The target was an XRE family transcriptional regulator from Staphylococcus.

Target sequence: MLIQERGLKMTELNNIINSLQSLFESESGYKISKNSGVPYQTVQDLRNGKTKLEDARFRTIIKLYSYYVSLKEH

Starting antibody Fv, numbered sequentially along each chain: VH: QVQLLESGAVLARPGTSVKISCKASGFTVPLLIIHWVKQRPGQGLEWIGGNNLNTGETMYDPKFQGRVTITADTSTSTVFMELSSLRSEDTAVYYCARELVFALDYWGQGTLVTVSS VL: DIQMTQSPSSLSASVGDRVTITCKASQDISYFLSWYQQKPEKAPKSLIYYADLLQDGVPSRFSGSGSGTDYTLTISSLQPEDFATYYCLQFYSTPRTFGGGTKVEIK

Here is the predicted structure of the unmutated complex.
């Protein structure tokens, strides 16, 4: 996996995935899409389980995690 | 409010050591990785190394291996950089910076280290 | 180590100009590149991460592009506050390496 080749550890990856699951629980799909720049249907497919987080494009994970961090640090 | 607060400026003699600190506060993310960056007067940015406060892992540029020691105190969210056998070319501003999503998104104010011959 | 060759080393431009700065990596870095702005006596400021993603609060006149070994920072209409030195940084492998910098000066 490209993430693991770039120095991310399995523990760090699991923390990111858990954070994104928490994001989906706390914010509407509309707010997530608007503020992360991820298309709404992509957000909803991840939220409802049609697409697994581990199968998402790396760029999508980066955008979602950046939004999550923005929420927690503001 | 996110903050990286570095320790104060240092005046040191050649051949001695300096230890500077970077205290992180307001960071709530599970991935806290702090890097150190050197900038000599009028020069560019140079990466020294970093510490992952979650795993304790430390990494160094080979150019600084053997003279730099990066440590952390996770209970205070503070990272330290110690540079030994100081030389005149070590006169520089030393920045700490937080890594987020493969970028240094937040920087300390910088610590000036002056090595007088 | 991955070498980052940043060009030009300096440029002069007028307010309103389109400015383009490039970084070339000695090997494929797969979008693991970020851009920074630094003004005199100040810490660098993060502008762009993952090659083309804009940091919060950065004006939309800044954009990033590129892939593989070739990456570009563009300022679509240069403003007075944009006169600064710009750096790229690769995050593909250790050691992390900066480009040599590009000083953008008023013409």
């Amino acid at each position: 996996m490209l993430i693991q080749e770039r120095g991310l550890k399995m523990t760090e990856l699991n923390n990111i995935i858990n954070s994104l699951q928490s994001l989906f629980e706390s914010e509407s799909g509309y707010k997530i899409s608007k503020n992360s720049g991820v298309p709404y249907q992509t957000v909803q497919d991840l939220r409802n389980g049609k697409t697994k987080l581990e199968d998402a494009r790396f760029r999508t994970i980066i955008k979602l995690y950046s939004y999550y961090v923005s929420l927690k640090e503001h | 409010q996110v903050q990286l607060l570095e320790s104060g400026a240092v005046l040191a003699r050649p051949g001695t050591s300096v230890k500077i600190s970077c205290k992180a506060s307001g960071f709530t993310v599970p991935l806290l990785i702090i890097h150190w960056v050197k900038q000599r007067p009028g020069q560019g940015l140079e990466w020294i190394g970093g510490n992952n406060l979650n795993t304790g892992e430390t990494m160094y540029d080979p150019k600084f291996q053997g003279r730099v020691t990066i440590t952390a105190d996770t209970s205070t969210s503070t990272v330290f950089m110690e540079l030994s056998s100081l030389r005149s070319e070590d006169t520089a501003v030393y920045y700490c910076a937080r890594e987020l999503v493969f970028a240094l998104d937040y920087w300390g104010q910088g610590t000036l280290v002056t090595v007088s011959s | 180590d991955i070498q980052m060759t940043q060009s030009p080393s300096s440029l002069s431009a007028s307010v309103g100009d389109r400015v383009t700065i490039t970084c070339k990596a000695s090997q494929d870095i797969s979008y693991f590149l970020s851009w920074y702005q630094q003004k005199p006596e100040k810490a660098p400021k993060s502008l762009i991460y993952y090659a083309d993603l804009l940091q919060d609060g950065v004006p939309s006149r800044f954009s990033g592009s590129g892939s593989g070994t070739d990456y570009t920072l563009t300022i679509s209409s240069l403003q007075p506050e944009d006169f600064a030195t710009y750096y790229c940084l690769q995050f593909y492998s250790t050691p992390r390496t900066f480009g040599g910098g590009t000083k953008v000066e008023i013409k």

All structures and binding outcomes described here were computed, and none was measured.

The first mutant combined heavy-chain L100S with light-chain Y49F. L100 had packed against target Y65 and V69, while Y49 had rested on target I62 and hydrogen-bonded to S66. The prediction placed the pair about level with the starting design, which remained the working design. The serine only grazed V69, and the phenylalanine lay against I62 and S66 without the hydrogen bond. Heavy-chain N52 also lost its bond to target E12. New contacts, from heavy-chain V101 to target S66 and light-chain D56 to target S70, may have offset these losses.

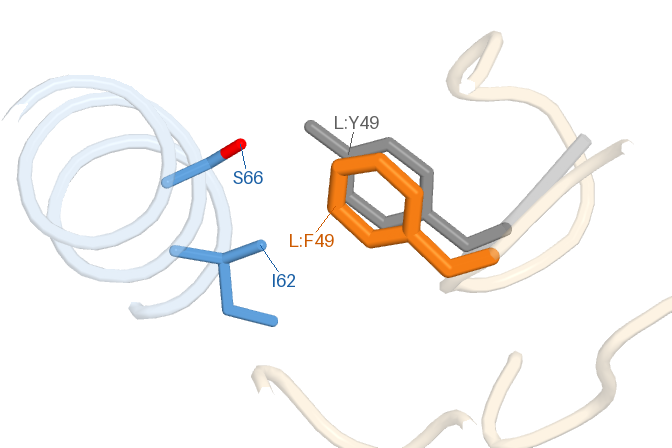
Light-chain Y49F beside target I62 and S66, with the old side chain gray, the new one orange and target residues blue. Here and below, any dashes link polar atoms that lie close in one sampled model; the description keeps to bonds found in a majority of the models.

Heavy-chain V101L was paired with light-chain S30D. V101, in CDR-H3, had packed on target I62, and S30, in CDR-L1, had made no steady contact. Predicted interaction with the target was favoured, and this mutant became the working design. The leucine reached target Y65 and S66 as well as I62, and the aspartate formed a salt bridge with target R6. Broader packing and a new charge pair were both plausible contributors, and neither was tested alone.

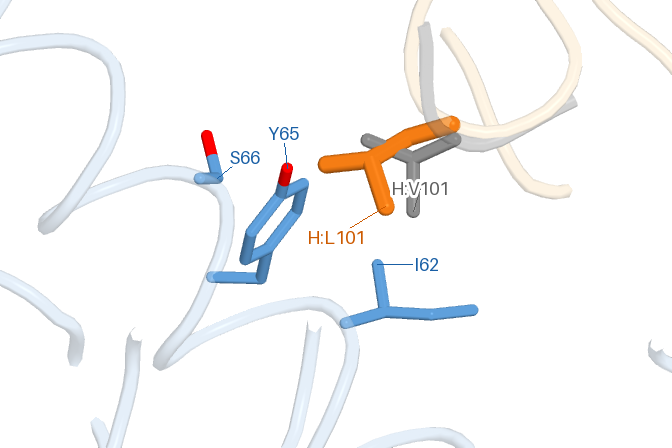
Heavy-chain V101L with target I62, Y65 and S66.

Heavy-chain R98Y/F102W changed both ends of CDR-H3, where R98 had formed a salt bridge with target E73 and F102 had packed on target L8 and F58. The mutant was expected to bind far less tightly and was dropped. It had no reliable pose from which to read contacts. Either the missing charge or the bulkier ring could have been responsible.

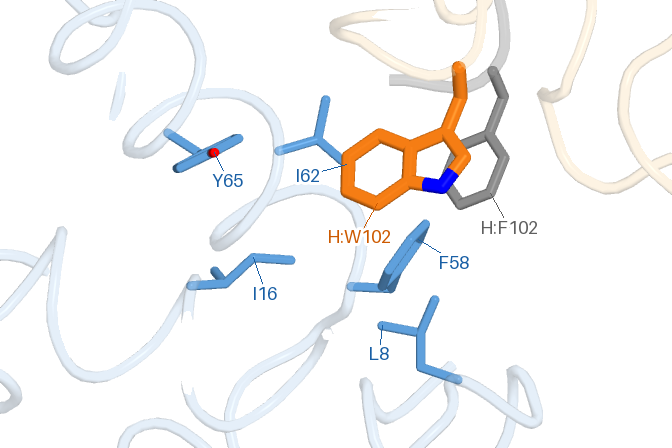
Heavy-chain F102W with target L8, I16, F58, I62 and Y65.

Heavy-chain L101I replaced the leucine lying across target I62, Y65 and S66. Predicted affinity was essentially unchanged, and the leucine stayed. Isoleucine touched the same residues, suggesting that this patch accepted a hydrophobic side chain of that size with either branching pattern.

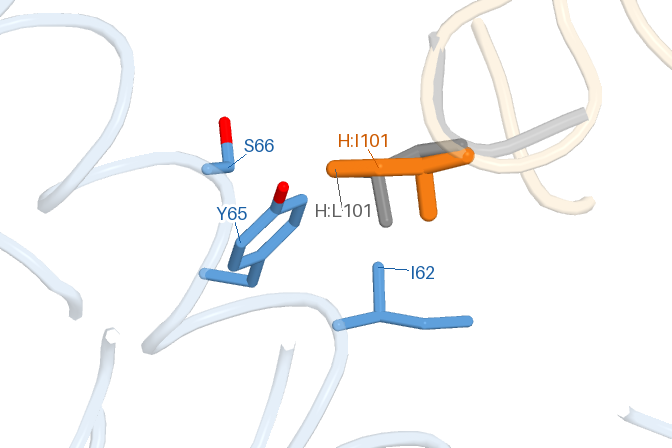
Heavy-chain L101I with target I62, Y65 and S66.

Heavy-chain E57Q and light-chain D52E altered two acidic residues, which had formed salt bridges with target K9 and R59 respectively. Together they were predicted to be detrimental to binding, and neither was kept. The neutral glutamine only brushed K9, whereas the glutamate still paired with R59. The cost could have come from losing one bridge or from fitting a longer side chain into the other.

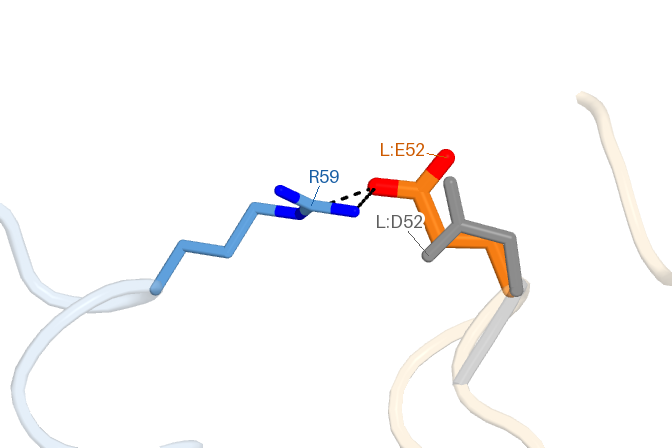
Light-chain D52E with target R59.

In heavy-chain T28Q/E57Q, the residues replaced were a CDR-H1 threonine hydrogen-bonded to the backbone of target K72 and, again, the partner of target K9. Modelled binding remained about the same, so the working design stood. Q28 packed along target K72 and E73 and made a backbone hydrogen bond to E73, while Q57 had no steady contact. Either the K9 bridge mattered little, which would implicate light-chain D52E in the previous mutant, or Q28 compensated for its loss.

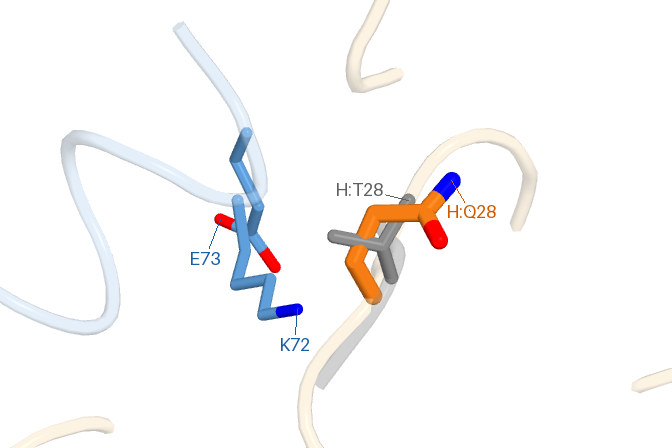
Heavy-chain T28Q with target K72 and E73.

Heavy-chain T28K came with light-chain Y49K. T28 had bonded to the target K72 backbone, and the framework residue Y49 had contacted target I62 and S66. The calculation put this mutant roughly even with the working design, and it was not adopted. K28 made the same contacts as the glutamine had. K49 kept the S66 hydrogen bond but gave up the packing on I62, which light-chain L53 took over, and heavy-chain P30 settled against target N15. Gains and losses may have cancelled.

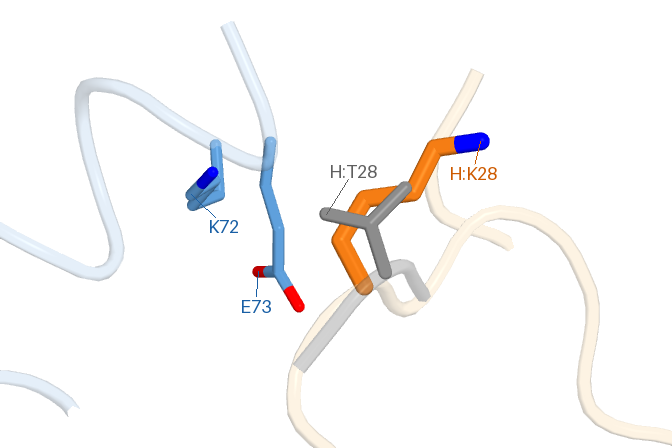
Heavy-chain T28K with target K72 and E73.

Heavy-chain L101I returned alongside light-chain L53D. L101 had covered target I62, Y65 and S66, and L53, in CDR-L2, had packed on target K63. The interaction was disfavoured in the model, and the pair was discarded. I101 kept its contacts, but D53 made only glancing contact with target R59, I62 and K63. Since L101I alone had been neutral, the aspartate was the likely cause. Despite the nearby positive charges it formed no salt bridge, and a nonpolar surface against the lysine's hydrocarbon stem appeared to serve better.

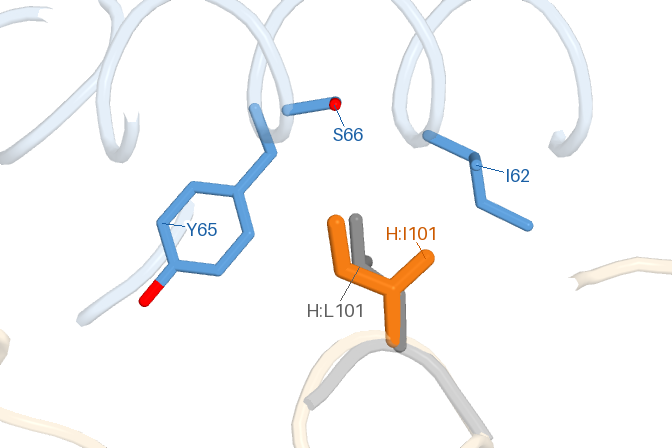
Heavy-chain L101I, from the mutant also carrying light-chain L53D, with target I62, Y65 and S66.

Heavy-chain T28R changed only the threonine bonded to the target K72 backbone. With it, the antibody was expected to bind more tightly, and the mutation entered the working design. The arginine packed on target K72 and E73 and made a backbone hydrogen bond to E73. Heavy-chain P30 also gained packing on target N15, and light-chain D30 a backbone hydrogen bond to target R6. A long side chain probably suited this end of the target helix. Glutamine and lysine had made the same local contacts, however, so either their partner mutations masked a benefit or arginine offered something the contacts did not reveal.

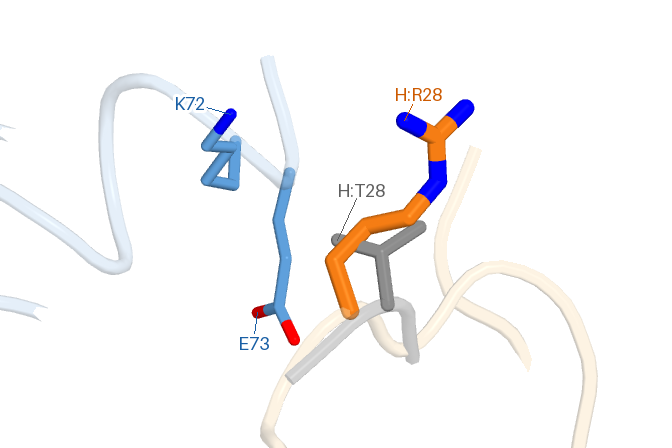
Heavy-chain T28R with target K72 and E73.

Heavy-chain R98H replaced the arginine salt-bridged to target E73. Predicted affinity was greatly reduced, and the arginine was retained. Histidine, shorter and mostly uncharged, made no steady contact. Heavy-chain F102 picked up target I62, but the R28 bond to E73 disappeared, as did the P30 and D30 contacts that had arrived with it. The salt bridge therefore seemed to help seat the antibody well beyond its own site.

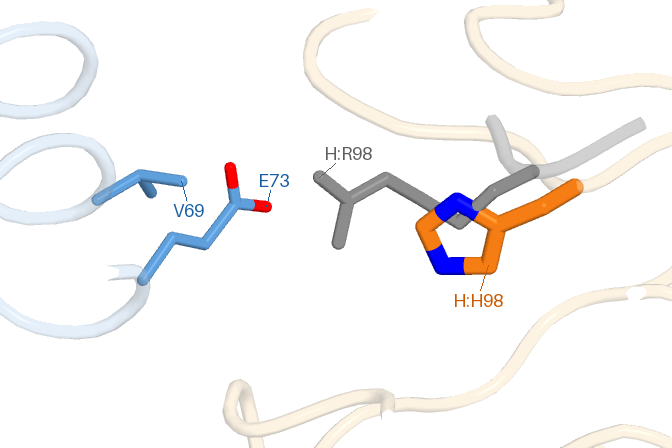
Heavy-chain R98H with target V69 and E73.

Heavy-chain F27G/L31T shrank two CDR-H1 residues. F27 had only skimmed target E73, while L31 had packed on target E12 and N15. The combination was predicted to harm binding and was set aside. G27 remained marginal, T31 barely reached N15, and heavy-chain L100 lost its packing on target Y65. The smaller surface at position 31 was a plausible cause, although glycine at 27 could also have loosened the loop.

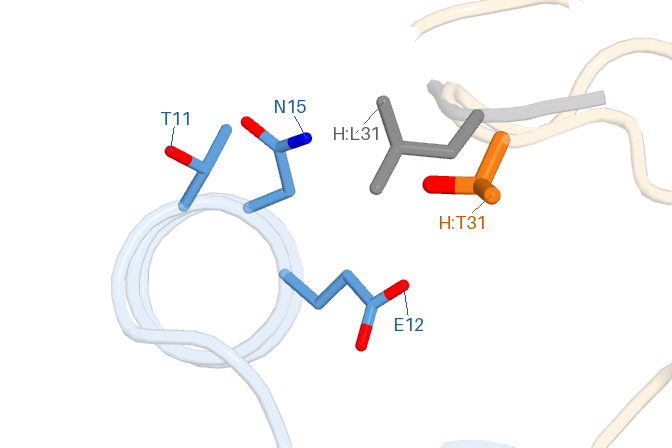
Heavy-chain L31T with target T11, E12 and N15.

Heavy-chain R98Y was then made alone, again replacing the salt-bridge partner of target E73. Computed binding deteriorated sharply, and the mutation was rejected. The tyrosine found no steady contact. Although heavy-chain F102 gained target I62, heavy-chain P30, L100 and L101 lost their packing on target N15, Y65 and I62 respectively. Like histidine, tyrosine apparently could not replace a long, positively charged side chain. This mutation could have accounted for the earlier R98Y/F102W result by itself, leaving the effect of tryptophan unknown.

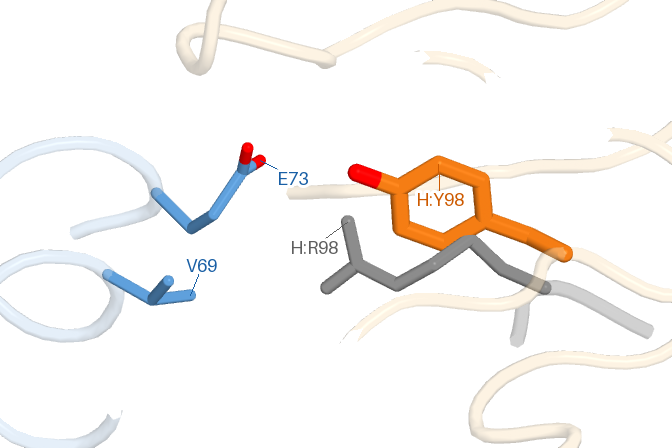
Heavy-chain R98Y with target V69 and E73.

Heavy-chain F102V removed the ring that had packed on target L8 and F58. The prediction ranked it about equal to the working design, which kept its phenylalanine. The valine packed on target I62 instead, and light-chain D30 lost its backbone bond to target R6. An aromatic ring seemed unnecessary here, perhaps because a smaller hydrophobic residue could use another part of the same nonpolar patch.

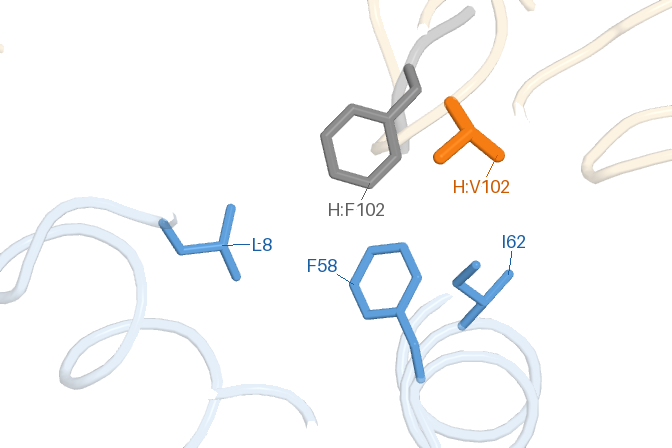
Heavy-chain F102V with target L8, F58 and I62.

Heavy-chain R98S and light-chain D52V replaced the charged partners of target E73 and R59 respectively. The modelled interaction was strongly disfavoured, and both mutations were dropped. The complex could not be placed with confidence. Given the other substitutions at position 98, losing the arginine was probably enough, so little could be inferred about D52V.

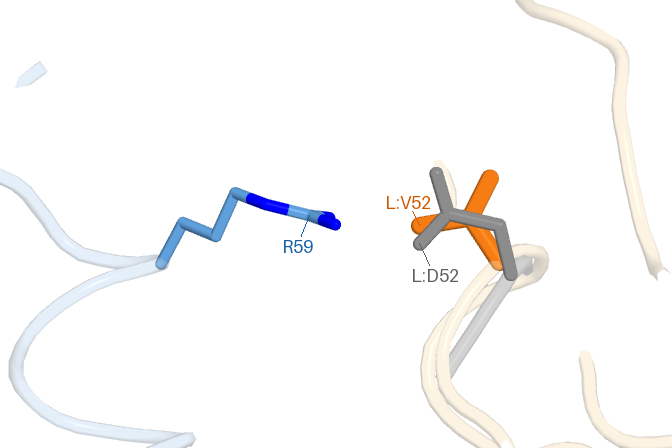
Light-chain D52V near target R59, with the mutant laid onto the earlier design's pose.

Heavy-chain F27N was combined with light-chain Y50I. F27 had lain at the fringe of target E73, whereas Y50 had hydrogen-bonded to target R6 and packed on F58, R59 and I62. This mutant was expected to bind less tightly and was not carried forward. N27 stayed peripheral, I50 only brushed R59 and I62, and heavy-chain L100 lost contact with target Y65. Losing the tyrosine's broad ring and hydroxyl was the more evident explanation, though the ring at position 27 might also have supported its loop.

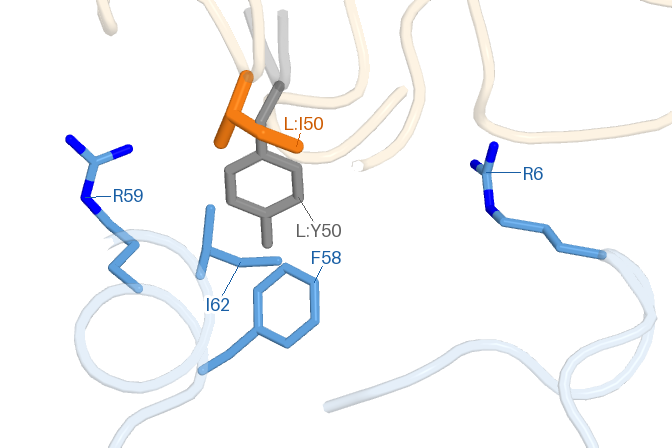
Light-chain Y50I with target R6, F58, R59 and I62.

Heavy-chain F27Y and light-chain F32Y each added a hydroxyl to a phenylalanine. F27 had been in slight contact with target E73, and F32 had packed on target F58. Predicted affinity improved, and both joined the working design. Y32 kept the F58 packing and hydrogen-bonded to the backbone of target R6, while Y27 still scarcely touched E73. That new bond was the likeliest benefit, but it was not isolated. Light-chain D30 lost its backbone bond to R6 and heavy-chain L100 its packing on target Y65, so neither contact appeared essential.

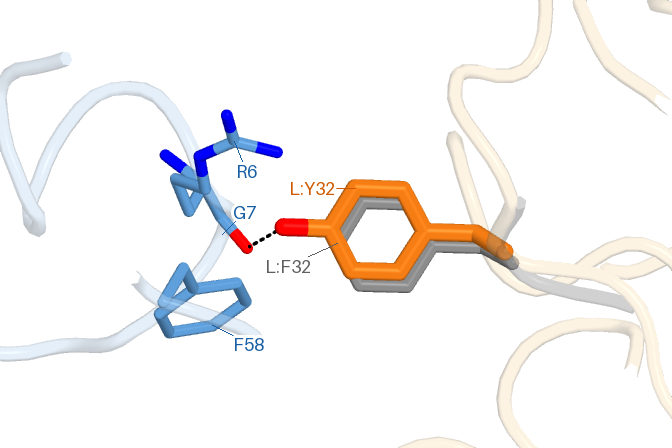
Light-chain F32Y with target R6, G7 and F58.

Light-chain D56N neutralized a CDR-L2 aspartate that had hydrogen-bonded to target S70 and packed on H74. It was predicted to be about neutral for binding, and the aspartate stayed. The asparagine made only slight contact with S70, suggesting that these interactions near the target's C-terminus contributed little.

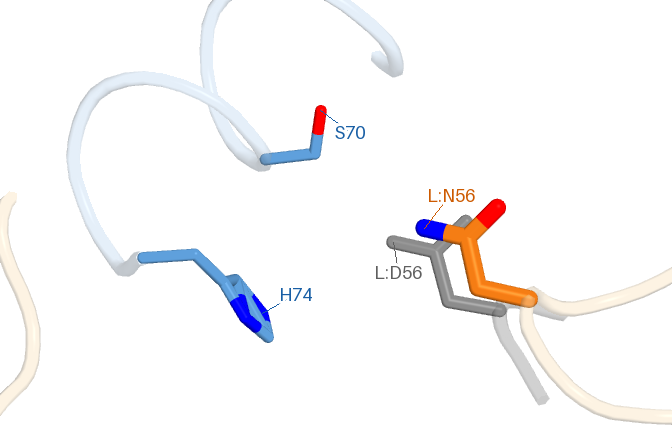
Light-chain D56N with target S70 and H74.

The best design carried heavy-chain F27Y/T28R/V101L and light-chain S30D/F32Y. It had a confidently modelled interface and was predicted to bind far better than the starting antibody.

Final design: VH: QVQLLESGAVLARPGTSVKISCKASGYRVPLLIIHWVKQRPGQGLEWIGGNNLNTGETMYDPKFQGRVTITADTSTSTVFMELSSLRSEDTAVYYCARELLFALDYWGQGTLVTVSS VL: DIQMTQSPSSLSASVGDRVTITCKASQDIDYYLSWYQQKPEKAPKSLIYYADLLQDGVPSRFSGSGSGTDYTLTISSLQPEDFATYYCLQFYSTPRTFGGGTKVEIK

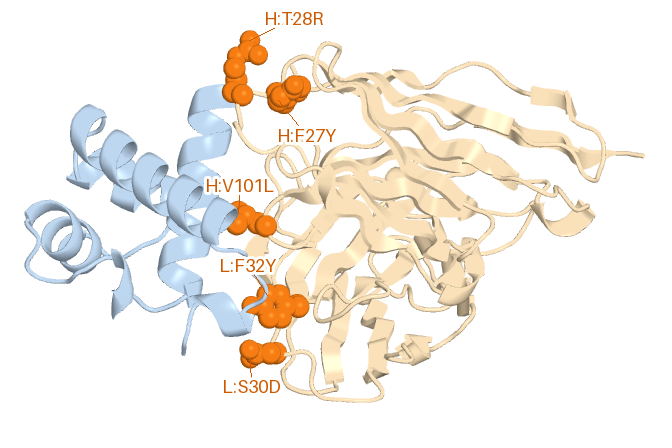
The whole final complex, with the target pale blue, the antibody pale orange and side chains that differ from the start as orange spheres.

Above all, the predictions favoured arginine at heavy-chain 98, paired with target E73. Every mutant lacking it fared far worse. A second arginine at heavy-chain 28, lying along target K72 and E73, gave the only gain traced to a single mutation.

Across target F58, I62, Y65 and S66, the favoured designs offered nonpolar surface, with leucine or isoleucine at heavy-chain 101, phenylalanine or valine at heavy-chain 102, and tyrosine at light-chain 50. At target R6 they presented an aspartate from light-chain 30 to the side chain and a tyrosine hydroxyl from light-chain 32 to the backbone, although each arrived with another mutation. They also kept light-chain D52 against target R59, light-chain L53 against target K63, and heavy-chain L31 against target E12 and N15.

Besides replacing heavy-chain R98, the predictions argued against aspartate at light-chain 53. Less certainly, because the mutations came in pairs, they argued against shrinking heavy-chain L31 or light-chain Y50, removing the ring at heavy-chain 27, and combining heavy-chain E57Q with light-chain D52E. Light-chain 56 tolerated the change tried, as did heavy-chain 100 and light-chain 49 within double mutants.